User: An asparagine wedged between a serine and a tyrosine sits on a helix of my target, the THUMP domain of a probable tRNA sulfurtransferase from Clostridium botulinum. My binder is a nanobody modelled against that surface.

Target: NESIKRLSNVFGVSEVAVVDVVEIDMDSIKKSSLEKLIEAEGKTFKVSTNRANKNFEGNSTDISRDIGAYILSNYNDEMNVDVKTPDILINVEIRNKNAYVWSNK

Starting nanobody: EVQLVESGGGLVQAGGSLRLFCAASGFTVSSYIMAWLRQAPGKRREWVALILKDGDTIYAKSVKDRFTISRDNAKNTVSLQMNSLKPEDTAIYFCAKISGRNGLRASSWGQGTQVTVSS

Predicted complex (target, then binder):
């Protein structure tokens, strides 16, 4: 999809990042999140979810946990979660029409 | 000792097809994310296809719907079916075992197999 966007106009921040635009389903979001991790360098990560779409099932904490568990299930103890100072922060924004996934390298 | 041996490369006309093979030893392919990467002359190495531990697949935008990664757990092999090939697909293709440490840079991969697509 359309993987390059300016963050400042979409999310109210002054930042440029490569953003994946994906379908609003957990499979698409999980796969995009894992793709961002594989492209990055680091040993630790955190998933941060903002659920702007209140019709999407689950709260932000549970969604982040599910994505994190998916990522960890694909690594053999080589990757760890660090909620304070992660090497890789994976951001997920769930809106009405699409979800957006990006990382701050 | 981890070893990955790629094969199946060659010269093909644009629009043609090739199937690449990766024989793995020293580890079980279903226990890791396995990838096909490519490196064109003067370009950085980039991933093109991933197969996850549970068998799910992820493709780079440039190859989606044209390339198919698959895994044969009994033979401990990974394959890449490449259809509708374009000159832009010309590269050395590598099979890789993805490490969590340092992403693609620290992954184990083989010597590669050359794919050349003529216009």
């Amino acid at each position: 999809n359309e993987s390059i966007k300016r963050l400042s106009n979409v999310f109210g921040v002054s930042e440029v990042a490569v953003v994946d635009v994906v379908e609003i389903d957990m499979d698409s979001i999980k796969k995009s999140s894992l793709e961002k991790l594989i492209e990055a360098e680091g040993k630790t990560f955190k998933v941060s979810t903002n659920r702007a779409n209140k019709n999407f099932e689950g709260n932000s904490t549970d969604i982040s946990r599910d994505i994190g568990a998916y990522i960890l299930s694909n690594y053999n103890d080589e990757m760890n979660v660090d909620v304070k100072t992660p090497d890789i922060l994976i951001n997920v924004e769930i809106r009405n029409k699409n979800a957006y996934v990006w990382s701050n390298k | 000792e981890v070893q990955l041996v790629e094969s199946g490369g060659g010269l093909v006309q644009a629009g043609g097809s090739l199937r690449l093979f990766c024989a793995a030893s020293g580890f079980t392919v279903s226990s890791y994310i396995m990838a096909w990467l490519r490196q064109a002359p003067g370009k950085r190495r980039e991933w093109v296809a991933l197969i996850l531990k549970d068998g799910d697949t992820i493709y780079a935008k440039s190859v989606k719907d044209r390339f198919t990664i698959s895994r044969d757990n009994a033979k401990n092999t990974v394959s890449l079916q490449m259809n509708s090939l374009k000159p832009e697909d010309t590269a050395i293709y590598f099979c890789a075992k993805i490490s969590g440490r340092n992403g693609l840079r620290a992954s184990s991969w083989g010597q590669g197999t050359q794919v050349t697509v003529s216009s």

How do they meet?

Advisor: That asparagine is the target's Asn74, and the nanobody's CDR1 and CDR2 loops gather around it. The site continues onto another target helix, where nonpolar Leu34 and Ile38 lie among charged Lys31, Glu35 and Glu39, while CDR3 reaches the adjoining loop. All structures and binding effects here come from computation, not measurement. Numbering is sequential along each chain, with no antibody scheme. Each design is compared with the template, the best one so far.

User: What does the swap D54N in CDR2 do?

Advisor: It is predicted to boost binding greatly, and this design becomes the template. Binder Asp54 only grazes the target's Asn74, whereas Asn54 hydrogen-bonds to it through its backbone. Binder Asp56 also gains a hydrogen bond to target Tyr70. Removing a negative charge so near Asp56 may let the loop settle against the helix.

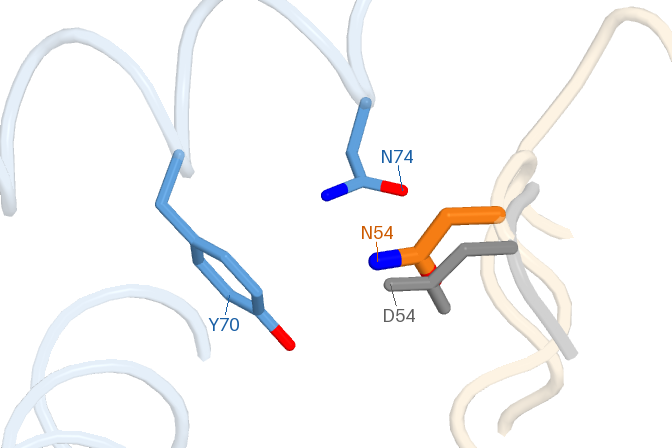
D54N beside target Tyr70 and Asn74, with the old side chain gray, the new one orange and target residues blue. In every panel, a dashed line is a polar contact in that particular model; the discussion ignores those that don't recur across predictions.

User: What about R101T in CDR3?

Advisor: Predicted binding is about the same, so the template stays. Binder Arg101 lies against target Lys43 and shares a backbone hydrogen bond with Gly42. Threonine gives up that bond but touches both Lys43 and Glu78 of the target, apparently an even trade.

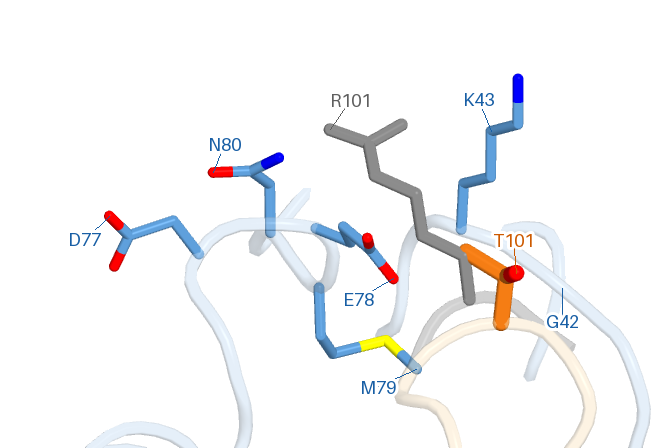
R101T among target residues including Gly42, Lys43 and Glu78.

User: And S99T with G100L, both in CDR3?

Advisor: The pair is computed to be unfavorable and is dropped. The original serine and glycine make only light contact. Thr99 now rests on target Glu78, and Leu100 on target Leu37, Tyr75 and Met79, but binder Ile33 loses its contact with target Asn74. The added bulk may shift the neighboring loop, though the swaps cannot be judged separately.

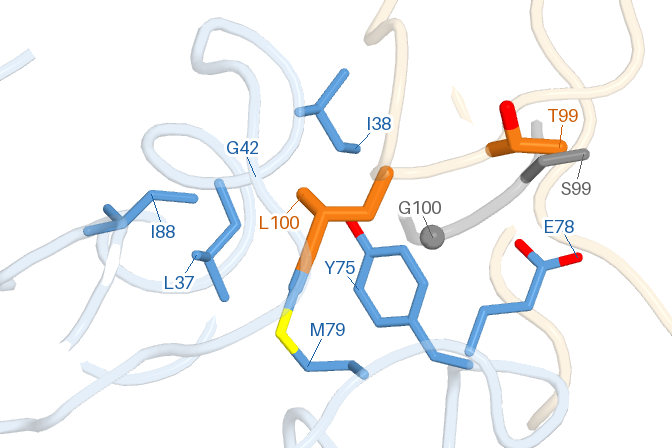
S99T and G100L with target residues including Leu37, Tyr75, Glu78 and Met79.

User: How does S31L in CDR1 fare?

Advisor: The calculation is essentially indifferent, and serine stays. The backbone hydrogen bond from binder Ser31 to target Asn76 disappears, as does the bond from binder Lys53 to the same residue. Those bonds seem to matter little here.

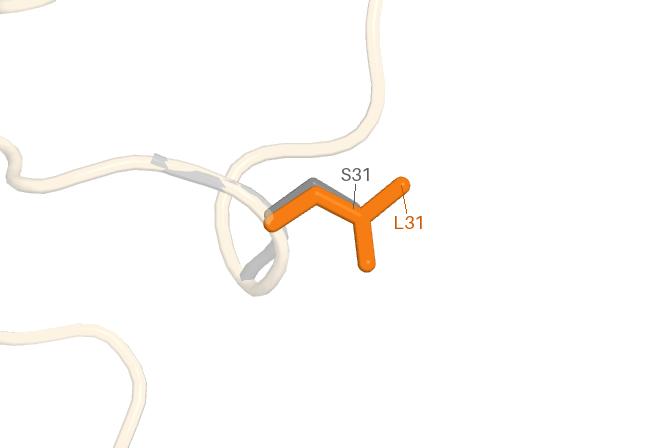
S31L, with no target residue near enough to be drawn.

User: Suppose S31H is combined with G100L.

Advisor: That is predicted to diminish binding, so neither is kept. His31 loses the backbone bond to target Asn76, while Leu100 again nestles against target Leu37, Tyr75 and Met79. Binder Ile33 again parts from target Asn74. Both designs containing Leu100 are disfavored, which casts suspicion on it without isolating it.

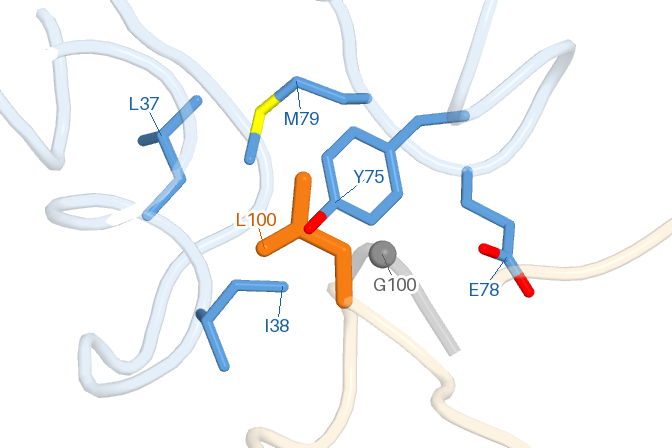
G100L near target Leu37, Tyr75 and Met79.

User: What happens with L52H in CDR2?

Advisor: It is strongly disfavored by the calculation. Binder Leu52, which is retained, fits against target Leu34, Tyr70 and Asn74, bridging the helices. The histidine design cannot be placed reliably on the target, so its contacts are unknown. A polar ring plausibly suits this largely nonpolar spot poorly.

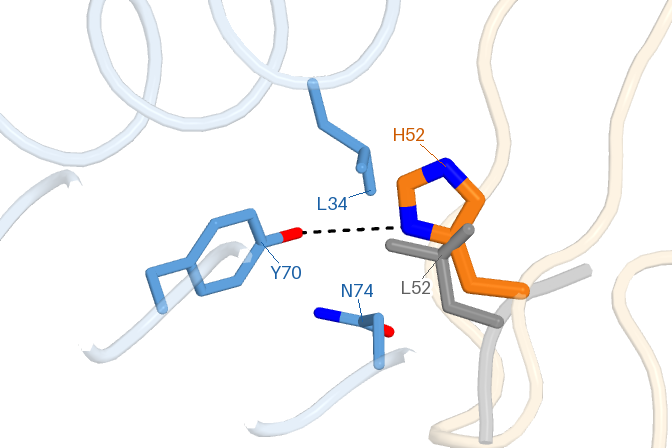
L52H with target Leu34, Tyr70 and Asn74.

User: And L52G at the same position?

Advisor: This swap is predicted to diminish binding sharply, and leucine stays. Glycine leaves target Leu34 and Tyr70 and only brushes Asn74. Binder Ile58 and Asp56 pick up contacts with the vacated residues, evidently without compensating. Together with histidine, this suggests the position needs both bulk and nonpolar character.

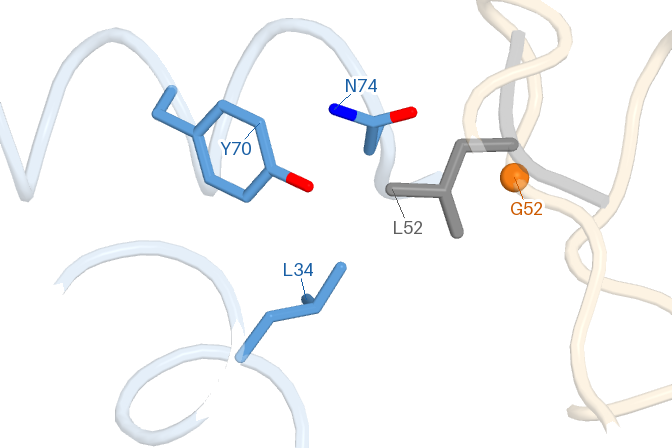
L52G with target Leu34, Tyr70 and Asn74.

User: What of Y32R in CDR1 with I58V in CDR2?

Advisor: The design is computed to be highly unfavorable and is set aside. Binder Ile58 lies along target Lys31 and Glu35, but the shorter valine reaches only Lys31. Binder position 32 makes faint contact as either tyrosine or arginine, while its neighbor Ile33 loses target Asn74. Lost packing or a disturbed CDR1 could each be responsible.

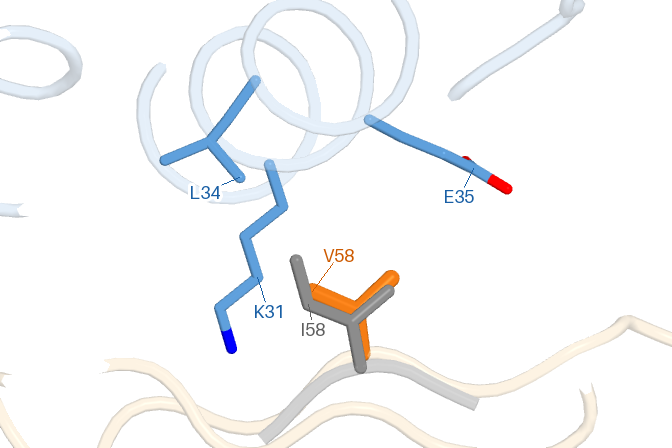
I58V beside target Lys31, Leu34 and Glu35.

User: How about N102Q in CDR3?

Advisor: It is computed to be roughly neutral and is not carried forward. The asparagine skims target Glu41, and the glutamine skims Ala40. Binder Ile33 loses target Asn74 here too, so that loss alone probably cannot explain the earlier setbacks.

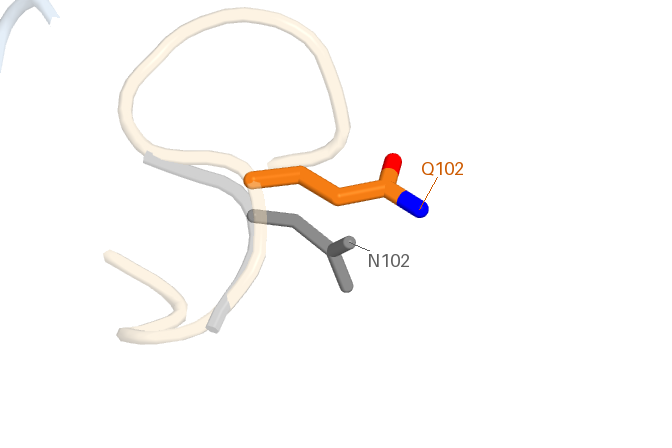
N102Q, with no target residue within drawing range.

User: What do R101V and L104G do together in CDR3?

Advisor: They are favored by the calculation, and both enter the template. Val101 gives up arginine's backbone bond to target Gly42 and its close contact with Lys43. Gly104 gives up leucine's packing and backbone bond with target Ile38. These losses do not explain the gain. Removing a positive charge near target Lys43 might help, but R101T does that too without benefit, and neither swap can take the credit alone.

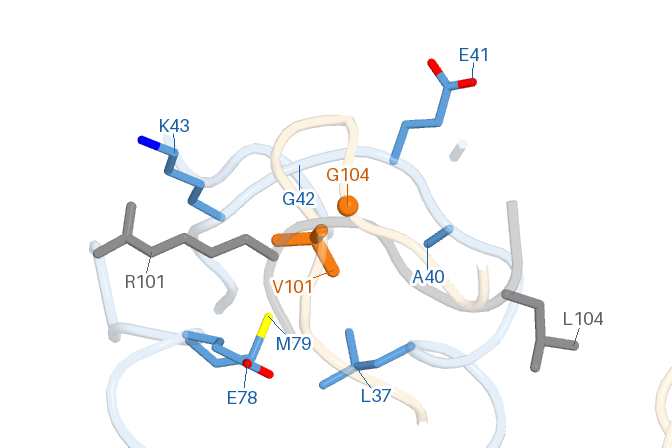
R101V and L104G with target residues including Ala40, Gly42, Lys43 and Glu78.

User: What does I58Q do on this template?

Advisor: It is predicted to diminish binding greatly, so isoleucine remains. Glutamine keeps the contact with target Lys31 and adds hydrogen bonds to that residue's backbone and to Glu35. However, binder Leu52 loses target Tyr70, and the backbones of binder Lys53 and Asn54 lose their bonds to target Asn74. The new polar contacts seem to come at the cost of CDR2's overall fit.

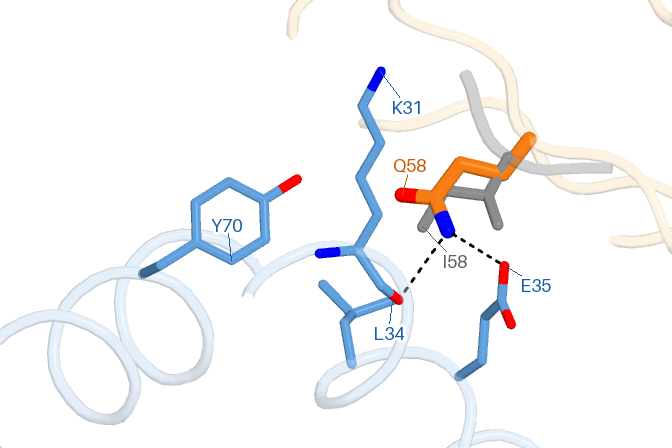
I58Q among target Lys31, Leu34, Glu35 and Tyr70.

User: And N54S together with N102Q?

Advisor: The calculation disfavors the pair, leaving the template unchanged. Ser54 preserves the backbone bond to target Asn74, and Gln102 stays at the fringe near target Gly42, so the contacts offer no clear reason. The neutral result for N102Q on the earlier template points tentatively to the serine.

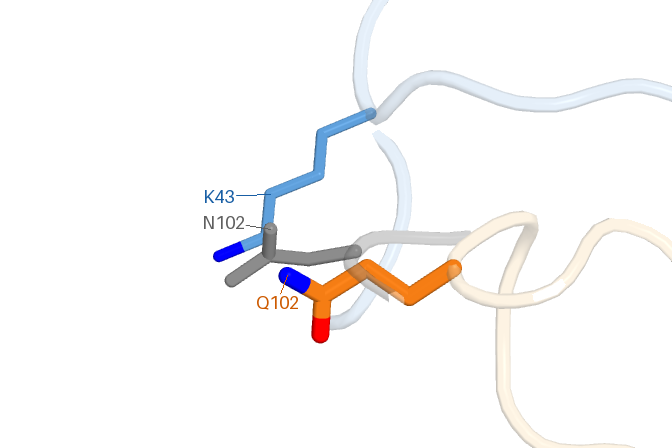
N102Q near target Lys43.

User: What is the result of S31Y?

Advisor: Predicted binding hardly moves, and the swap is not adopted. Tyrosine keeps serine's hydrogen bond to target Asn76, which uses the binder's backbone. Binder Ile98 gains contact with target Tyr75, to no evident advantage.

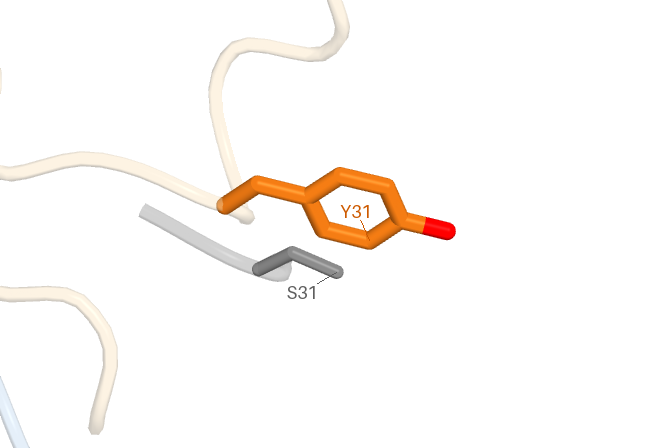
S31Y, with no target residue close enough to appear.

User: How does S99G in CDR3 turn out?

Advisor: It is predicted to boost binding and joins the template. Serine and glycine alike only graze target Glu78, but the rest of CDR3 engages more closely. The backbones of Val101 and Ala106 gain hydrogen bonds to target Lys43 and Glu39 respectively, and binder Arg105 settles against target Ala40. Glycine permits backbone angles that other residues resist, which may let the loop take this shape.

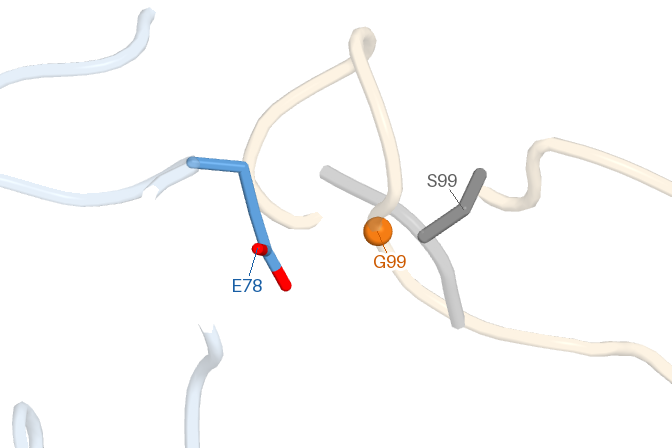
S99G beside target Glu78.

User: What about A106T, further along CDR3?

Advisor: This one is computed to be very unfavorable, and alanine stays. The backbone of binder Ala106 bonds to target Glu39, whereas threonine has no lasting contact. Glu39 also loses its salt bridge with framework Arg45 and its backbone bond with binder Gly104, and binder Val101 loses its bond to target Lys43. A larger side chain probably does not fit this loop conformation.

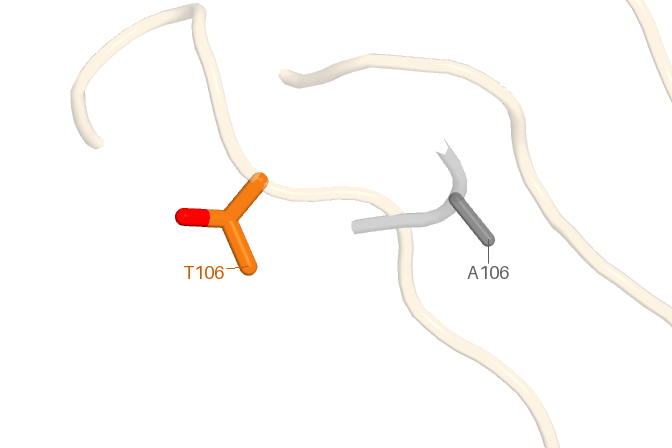
A106T, with the old binder laid onto the new pose and no target residue near enough to draw.

User: And S31R?

Advisor: The calculation finds no real difference, so the template holds. Arginine keeps the backbone bond to target Asn76, and its charge finds no partner. As with leucine and tyrosine, the side chain appears to contribute little.

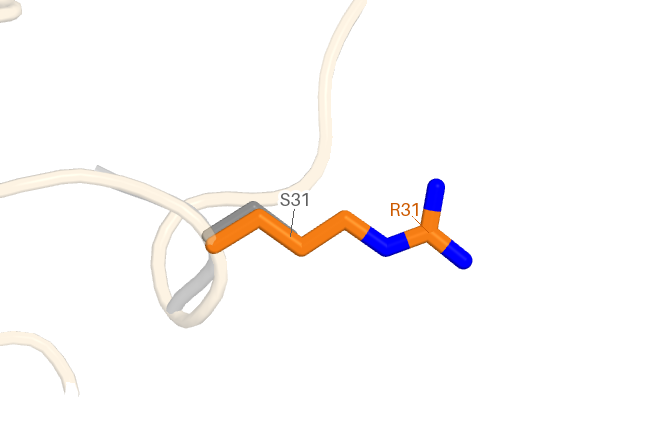
S31R, with no target residue in drawing range.

User: What does A106K do?

Advisor: It is predicted to diminish binding and is discarded. Like threonine, lysine loses alanine's backbone bond to target Glu39 and finds no stable contact. The same links from binder Arg45, Val101 and Gly104 disappear. A positive charge might look attractive near a glutamate, but both swaps suggest that small size matters more here.

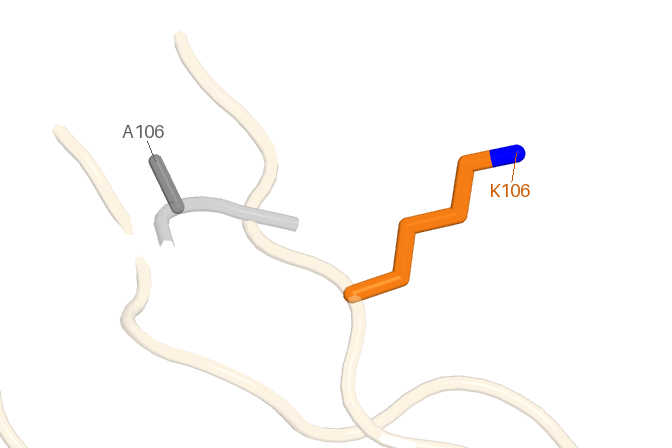
A106K, with the old binder overlaid on the new pose and no target residue close enough to show.

User: How does L50D in CDR2 fare?

Advisor: The calculation strongly disfavors it, and leucine is kept. Binder Leu50 presses against target Ile38, which aspartate scarcely reaches. Framework Trp47 also loses Ile38, binder Arg45 loses its salt bridge to target Glu39, and binder Thr57 loses its backbone bond to target Lys31. Burying a charge against a nonpolar side chain is costly, which likely unsettles the surrounding interface.

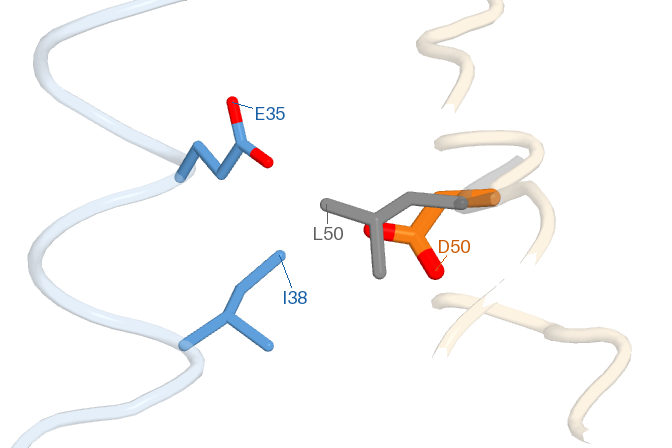
L50D next to target Glu35 and Ile38.

User: Which design is best overall?

Advisor: The one carrying D54N, S99G, R101V and L104G. It is predicted to bind far better than the starting nanobody, and its interface is modelled with confidence.

Final nanobody: EVQLVESGGGLVQAGGSLRLFCAASGFTVSSYIMAWLRQAPGKRREWVALILKNGDTIYAKSVKDRFTISRDNAKNTVSLQMNSLKPEDTAIYFCAKIGGVNGGRASSWGQGTQVTVSS

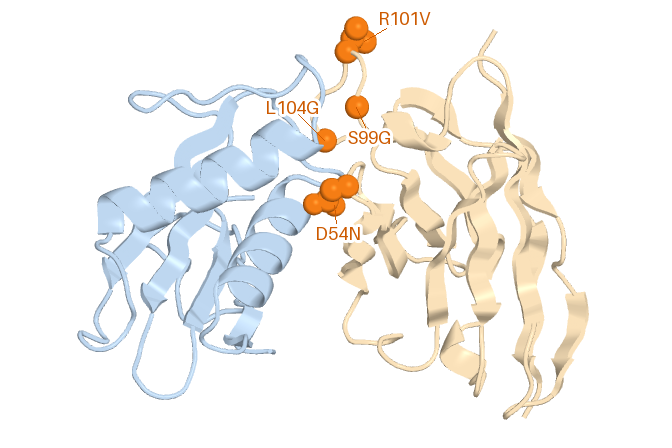
The final complex, with the target pale blue, the binder pale orange and the changed side chains as orange spheres.

User: So what does this target want from a binder?

Advisor: The predictions favor a nonpolar core over the target's helices: binder Leu50 on Ile38, binder Leu52 across Leu34, Tyr70 and Asn74, and binder Ile58 along Lys31 and Glu35. The binder's Ile33 and Trp47 complete that surface, though neither is varied. Beside the core, neutral asparagine is preferred to aspartate at binder position 54, with the CDR2 backbone bonding to target Asn74.

In CDR3, the predictions favor small residues: glycine at 99, alanine at 106, and glycine at 104 paired with valine at 101. That loop offers its backbone to target Glu39 and Lys43, while binder Arg45 and Arg105 form salt bridges with target Glu39 and Glu41. Single swaps at binder positions 31 and 102 make little computed difference.

The predictions argue against polar or charged replacements in the core, shrinking the binder's Leu52, enlarging its Ala106 and, less certainly, adding bulk at its Gly100. They favor preserving the fit of a whole loop over adding contacts at a single side chain.